Scientist: The target is a Lactococcus prophage protein: MIEDINLKNAEISAILTMVFDEIQGIYNLEEENRNYELNRLKDSLTVSLYMMDERVKEINKIAGLIMNAEVQKG

The starting design is an 89-residue minibinder: MSEKARELLEEIVEGNRDLRAFLRDIFNGPFADLYAASMADGDGEESAEERAEARQAFLDALKRLKEIHGEVNAKVQELVAAEAEDDDD

In silico complex, binder last:
Amino acid sequence: MIEDINLKNAEISAILTMVFDEIQGIYNLEEENRNYELNRLKDSLTVSLYMMDERVKEINKIAGLIMNAEVQKG
Amino acid sequence: MSEKARELLEEIVEGNRDLRAFLRDIFNGPFADLYAASMADGDGEESAEERAEARQAFLDALKRLKEIHGEVNAKVQELVAAEAEDDDD
């Protein structure tokens, strides 16, 4: 269960890295192309934000299960 | 599970509550503003400057999000290390 927390946390880090890379890529474009590219990425960025939130929720769920299981063992 | 591991789990949960709150703020604020600026204005210099400001605001928000997540990740790494020590026996 701790391994699952670690995996999901790493997935959040990877998603953040990809989002930063996409935004940095927009800064590298000529201004006339930046708005077009940003609009192209809207769905991808929306999903990325959602995916991070879902993983954060799951981590807290797993953490809660671990803490509750320890009480029951005791 | 050690007292240290329980403290780390509680800190992880608390930090992730902050992360979720900030994700909501990003989605409803800088992210929404980014696309409002991209969609609503024409192609004049003033509109381009507004779009650049919205892009920078979103990037700044992502930088803060990364800082919050980094603090949680440090606690997760401590937790993993604590678990590895318990497995040696």

How does it sit?

Colleague: Two binder helices lie along the target's helices. The first runs past target Met67, Val56, Leu49 and Leu38, and the second returns past Tyr27, Phe20, Leu16 and Ile2. Nothing here is measured in a lab: both structures and outcomes are computed.

Scientist: What do the binder substitutions Y35N, R55F and L79Q do?

Colleague: That variant is predicted to bind worse. In the first helix, Tyr35 hydrogen-bonds to the backbone of target Leu38 and Lys42, whereas the shorter asparagine only touches Lys42. In the second, Phe55 gains packing around target Ile23 and Tyr27 but gives up arginine's salt bridge to Glu31. Gln79 still meets target Ile2.

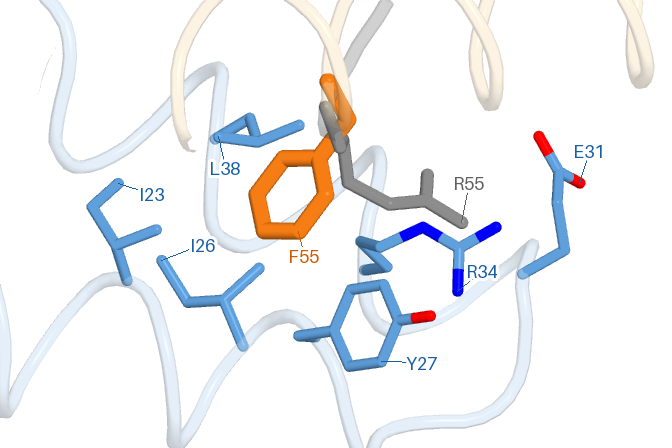
R55F near target Ile23, Tyr27 and Glu31, with the old side chain gray, the new one orange and target residues blue. Throughout, dashed lines are the polar contacts of just the one model drawn; only those that persist from model to model count as bonds in the text.

Scientist: And L9G, L19D and R51K?

Colleague: The modelled interaction gets much weaker. Glycine removes the first-helix leucine that rests on target Ala63, Ile66 and Met67, while Asp19 puts a charge against hydrophobic target Val56. Either could be costly. Position 51 remains marginal.

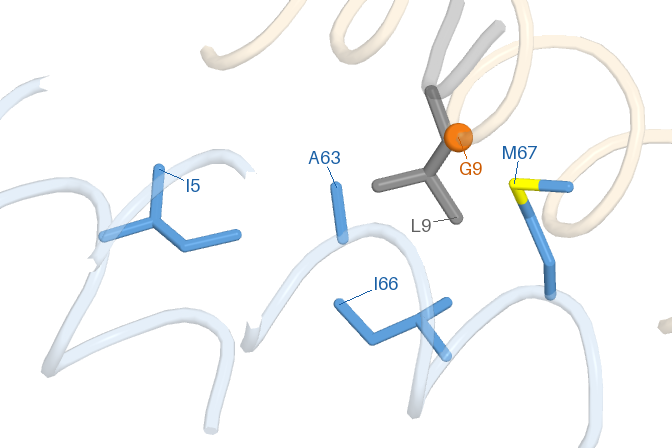
L9G beside target Ala63, Ile66 and Met67.

Scientist: What about L9F, R55M and E83D?

Colleague: Predicted binding is about unchanged. Phe9 keeps leucine's contacts and reaches target Ile2, which Asp83 also touches. Met55 trades the salt bridge for packing on target Ile26 and Tyr27, so that bridge seems replaceable in this combination.

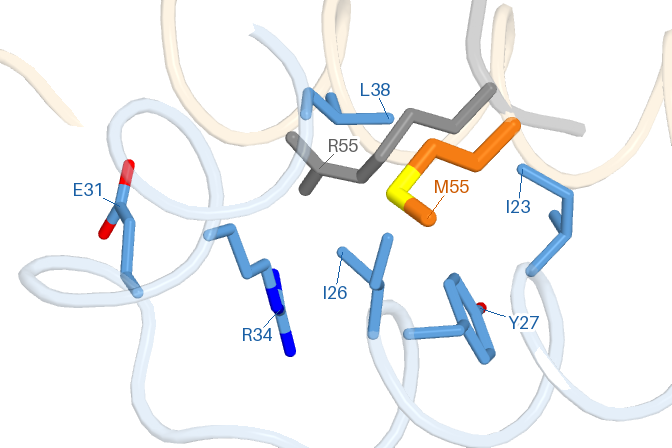
R55M among target Ile26, Tyr27 and Glu31.

Scientist: How do S38V, Q56D and L59R fare?

Colleague: The predicted effect is positive, and this becomes the parent sequence. Val38, in the first helix, replaces serine's hydrogen bonds with packing on target Asn35 and Leu38. Asp56 keeps the bonds to target Tyr27. Arg59 lies along target Ile23 and Tyr27 much as leucine does, losing Phe20 but bonding to Gln24. Its long stem and polar tip plausibly suit this mixed surface, though no substitution is isolated.

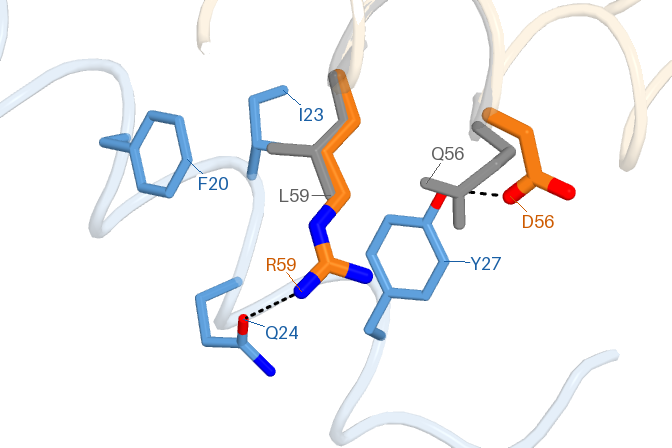
L59R and Q56D near target Ile23, Gln24 and Tyr27.

Scientist: What happens with Y35G, M39S and R51S?

Colleague: Binding is predicted to be worse. Gly35 loses tyrosine's packing and its bond to the backbone of target Leu38. The serines add hydrogen bonds to target Lys42 and Asn35, apparently too little compensation.

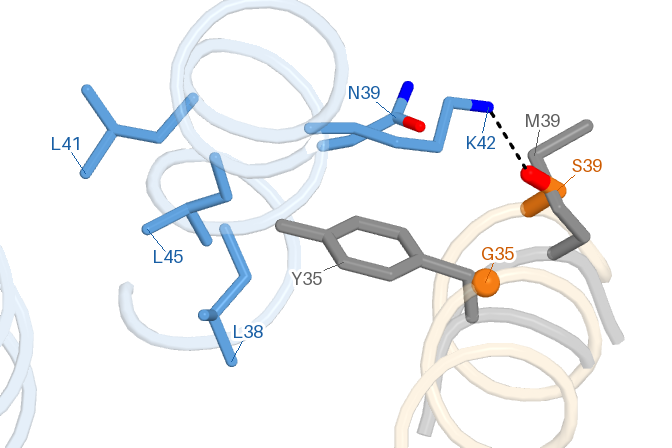
Y35G and M39S near target Leu38 and Lys42.

Scientist: And F31Y, D41G and N73D?

Colleague: The modelled interaction weakens. Tyr31, in the first helix, bonds to target Lys42 and Thr46 but loses phenylalanine's contact with Leu49, perhaps a poor trade on a greasy patch. Gly41, in the loop, drops a bond to target Asn35, and the Arg55 salt bridge also disappears. Asp73 retains its bond to target Asn9.

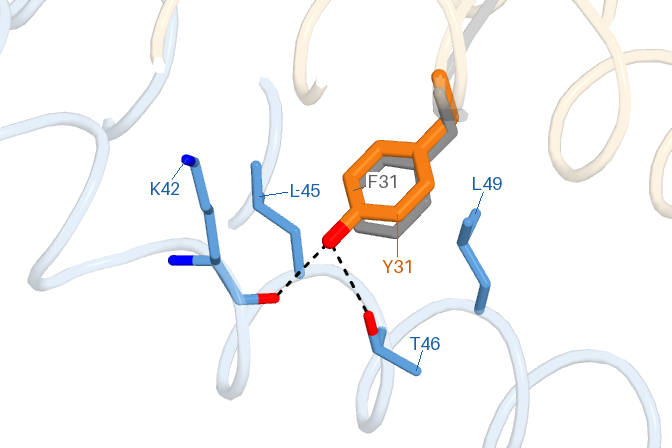
F31Y against target Lys42, Thr46 and Leu49.

Scientist: How about I12T, Y35M and R55K?

Colleague: This variant is far less likely to bind, by the model. Met35 keeps only the contact with target Lys42. Lys55 touches target Tyr27 but, despite its charge, forms no bridge to Glu31. Position 12 stays peripheral, so I suspect the other two.

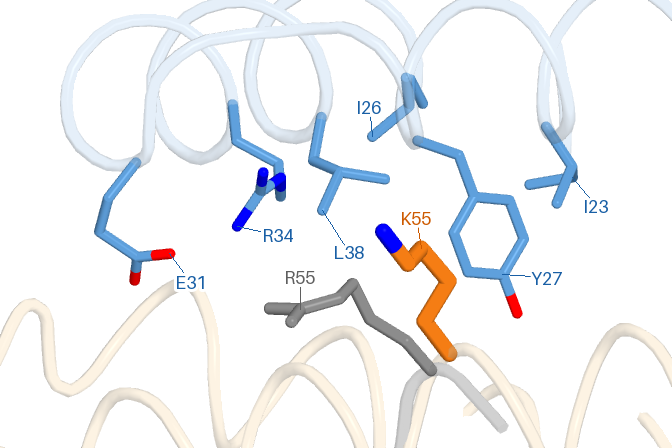
R55K near target Tyr27 and Glu31.

Scientist: What of I26V, F27W and K66R?

Colleague: Together they are predicted to be harmless, with no clear gain, so the parent sequence stays. In the first helix, Trp27 packs on target Thr46 and Leu49, which phenylalanine only grazes, and Val26 loses a faint contact. In the second, Arg66 reaches target Phe20. Extra contact alone is evidently not enough.

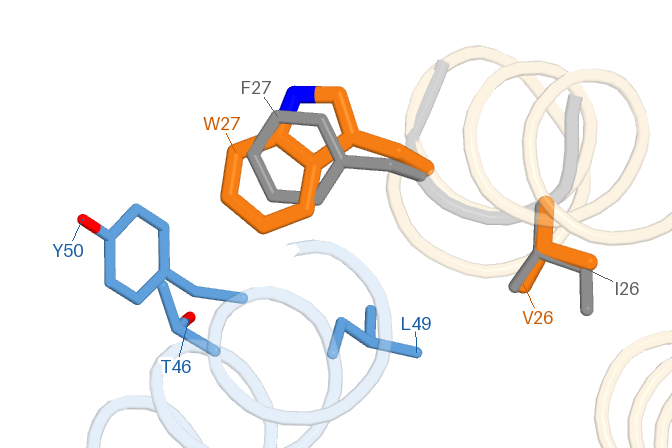
F27W and I26V near target Thr46, Leu49 and Tyr50.

Scientist: And V13A, L34V and N73Y?

Colleague: The predicted effect is negative. Ala13 keeps its backbone bond to target Asn60 but loses valine's packing there. Tyr73 touches target Asn9 without asparagine's hydrogen bond, and Val34 still meets target Leu38. The lost packing or bond may be responsible.

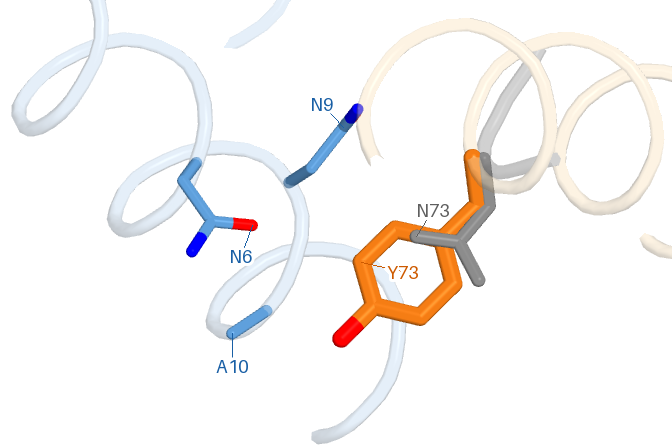
N73Y beside target Asn6 and Asn9.

Scientist: What do I12M, L19H and F27A give?

Colleague: A weaker modelled interaction, even though Met12 reaches target Ile5 and Ile59. His19 sets a polar ring against target Val56, and Ala27 leaves the target altogether. Both changes may outweigh the added packing.

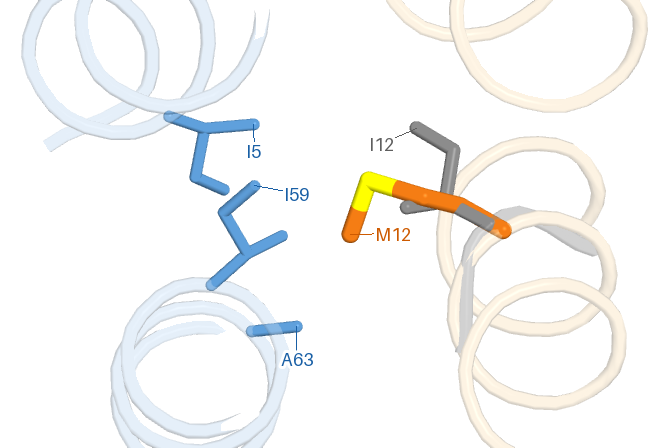
I12M near target Ile5 and Ile59.

Scientist: What about V38A, D56Q and R59L?

Colleague: They are predicted to be harmful. Ala38 only brushes target Asn35 and Leu38, Gln56 loses the bonds to Tyr27, and Leu59 cannot bond to Gln24. This undoes two earlier substitutions and shrinks the third, supporting that trio without singling out a member.

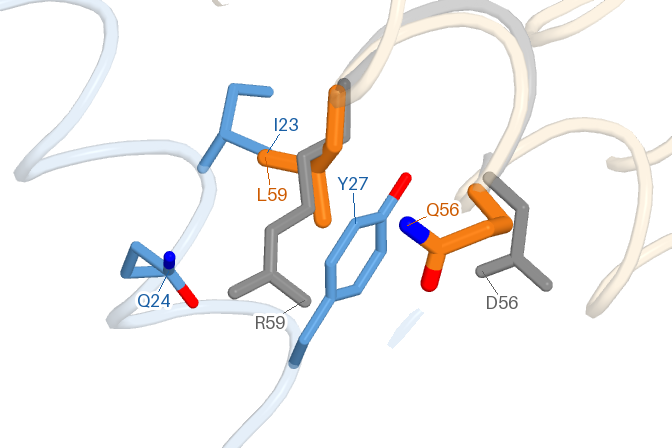
R59L and D56Q near target Gln24 and Tyr27.

Scientist: And M1L, V13I and V72A?

Colleague: That variant is predicted to bind worse, and the contacts don't explain why. Terminal Leu1 keeps methionine's partners and adds a backbone bond to target Glu70, Ile13 adds target Ala63, and position 72 remains barely involved.

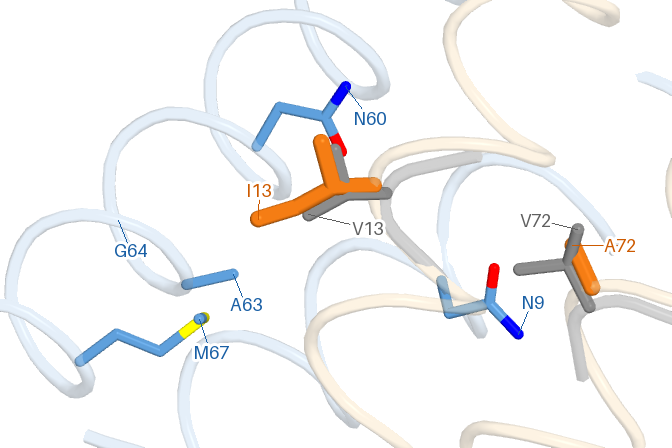
V13I and V72A with target Asn9, Asn60 and Ala63.

Scientist: How do F27I, A48K and K66M turn out?

Colleague: The modelled interaction gets stronger, making this the parent sequence. Ile27 settles onto target Leu49 and Tyr50, which phenylalanine hardly reaches. Met66 packs on target Leu16 and Phe20, where lysine only brushes Leu16. Lys48 makes no lasting contact. Well-fitting nonpolar side chains on two hydrophobic patches probably help, though their shares are unknown.

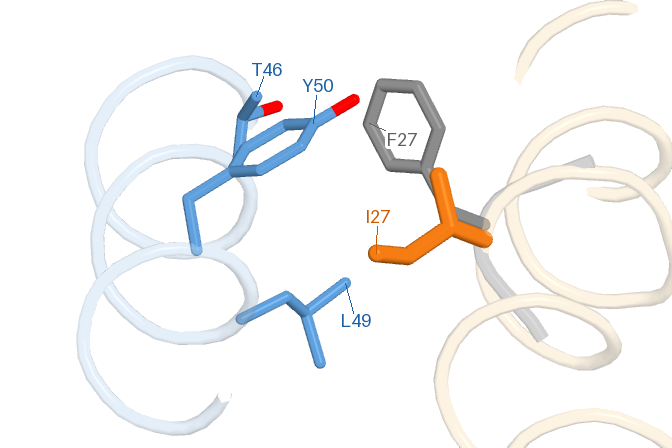
F27I against target Leu49 and Tyr50.

Scientist: What follows from V13T, R55S and V76I?

Colleague: The predicted effect is strongly negative. Thr13 keeps its contact with target Asn60, and Ile76 still meets target Ile5, Asn6 and Asn9. The clearest loss is at Ser55, which gives up arginine's contacts with target Glu31 and Leu38 and hardly reaches Tyr27. It is probably too short.

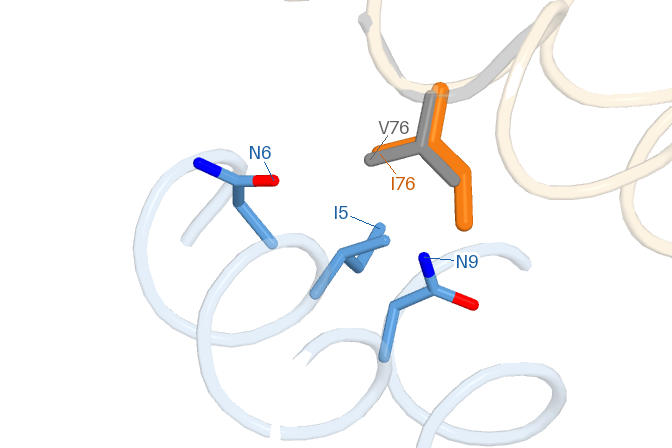
V76I beside target Ile5, Asn6 and Asn9.

Scientist: And R6S, F31L and R59K?

Colleague: Binding becomes less likely, by the model. Ser6, in the first helix, loses arginine's packing and hydrogen bond with target Met67. Leu31 keeps target Thr46 but loses Leu45 and Leu49. Lys59 preserves its packing and bonds to target Gln24, so the shortened side chains at 6 and 31 look more suspect.

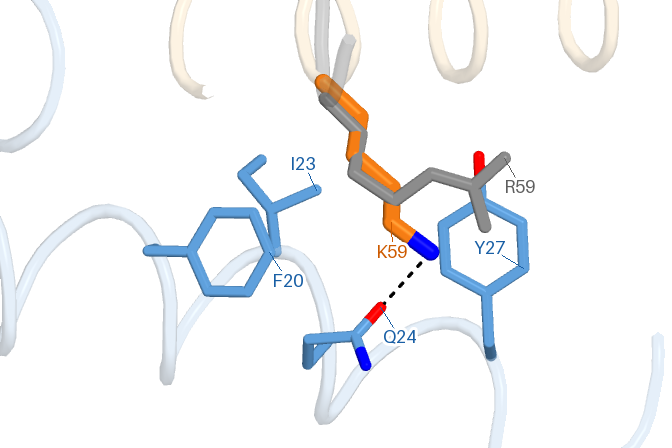
R59K near target Phe20, Gln24 and Tyr27.

Scientist: What about R20K, L65A and V80D?

Colleague: The variant is predicted to bind much worse. Lys20, in the first helix, keeps the salt bridge to target Asp53. In the second, Ala65 largely withdraws from target Leu16, and Asp80 shifts from target Asn6 to hydrophobic Ile2. Binder contacts with target Val56 and Asn60 also fade, perhaps reflecting a wider loosening.

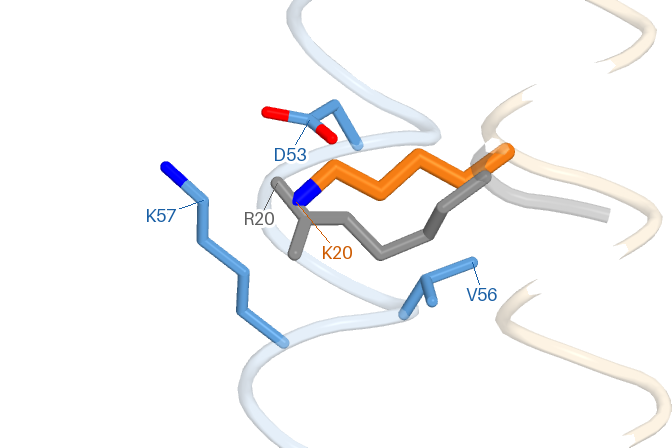
R20K beside target Asp53, Val56 and Lys57.

Scientist: Which design is best overall?

Colleague: The one carrying F27I, S38V, A48K, Q56D, L59R and K66M. It is predicted to bind far better than the start, with a confidently modelled interface: MSEKARELLEEIVEGNRDLRAFLRDIINGPFADLYAAVMADGDGEESKEERAEARDAFRDALKRLMEIHGEVNAKVQELVAAEAEDDDD

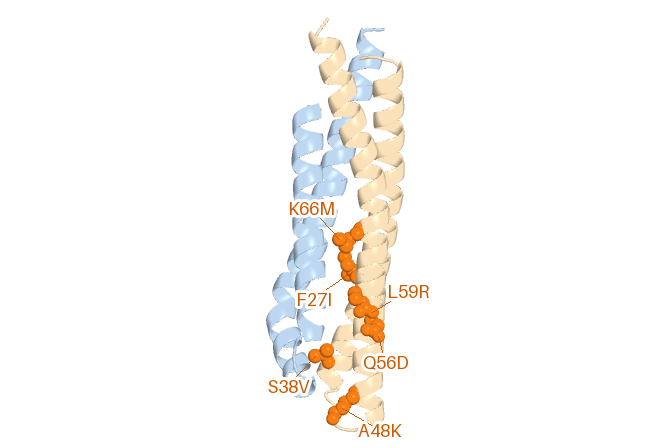
The final complex, with the target pale blue, the binder pale orange and side chains that differ from the start as orange spheres.

Scientist: So what does this target want from a binder?

Colleague: The predictions favor hydrophobic coverage along both binder helices, though every variant combines substitutions, so individual preferences are inferences. On the first, they favor leucine or phenylalanine at 9 against target Ile66 and Met67, Val13 at Asn60, Leu19 on Val56, Ile27 and Phe31 around Leu49, and Tyr35 and Val38 at Leu38. On the second, they favor Leu65 and Met66 over the target's Leu16 and Phe20 patch.

Polar groups seem most useful where they pair with the target while a side chain also packs, as with binder Arg20 at Asp53, Tyr35 at the Leu38 backbone, and Arg55, Asp56 and Arg59 around Tyr27 and Glu31. The predictions argue against trimming packed residues to glycine, alanine or serine, replacing Tyr35, putting polar side chains at 19, and assuming that an extra contact or a conserved charge makes a substitution safe.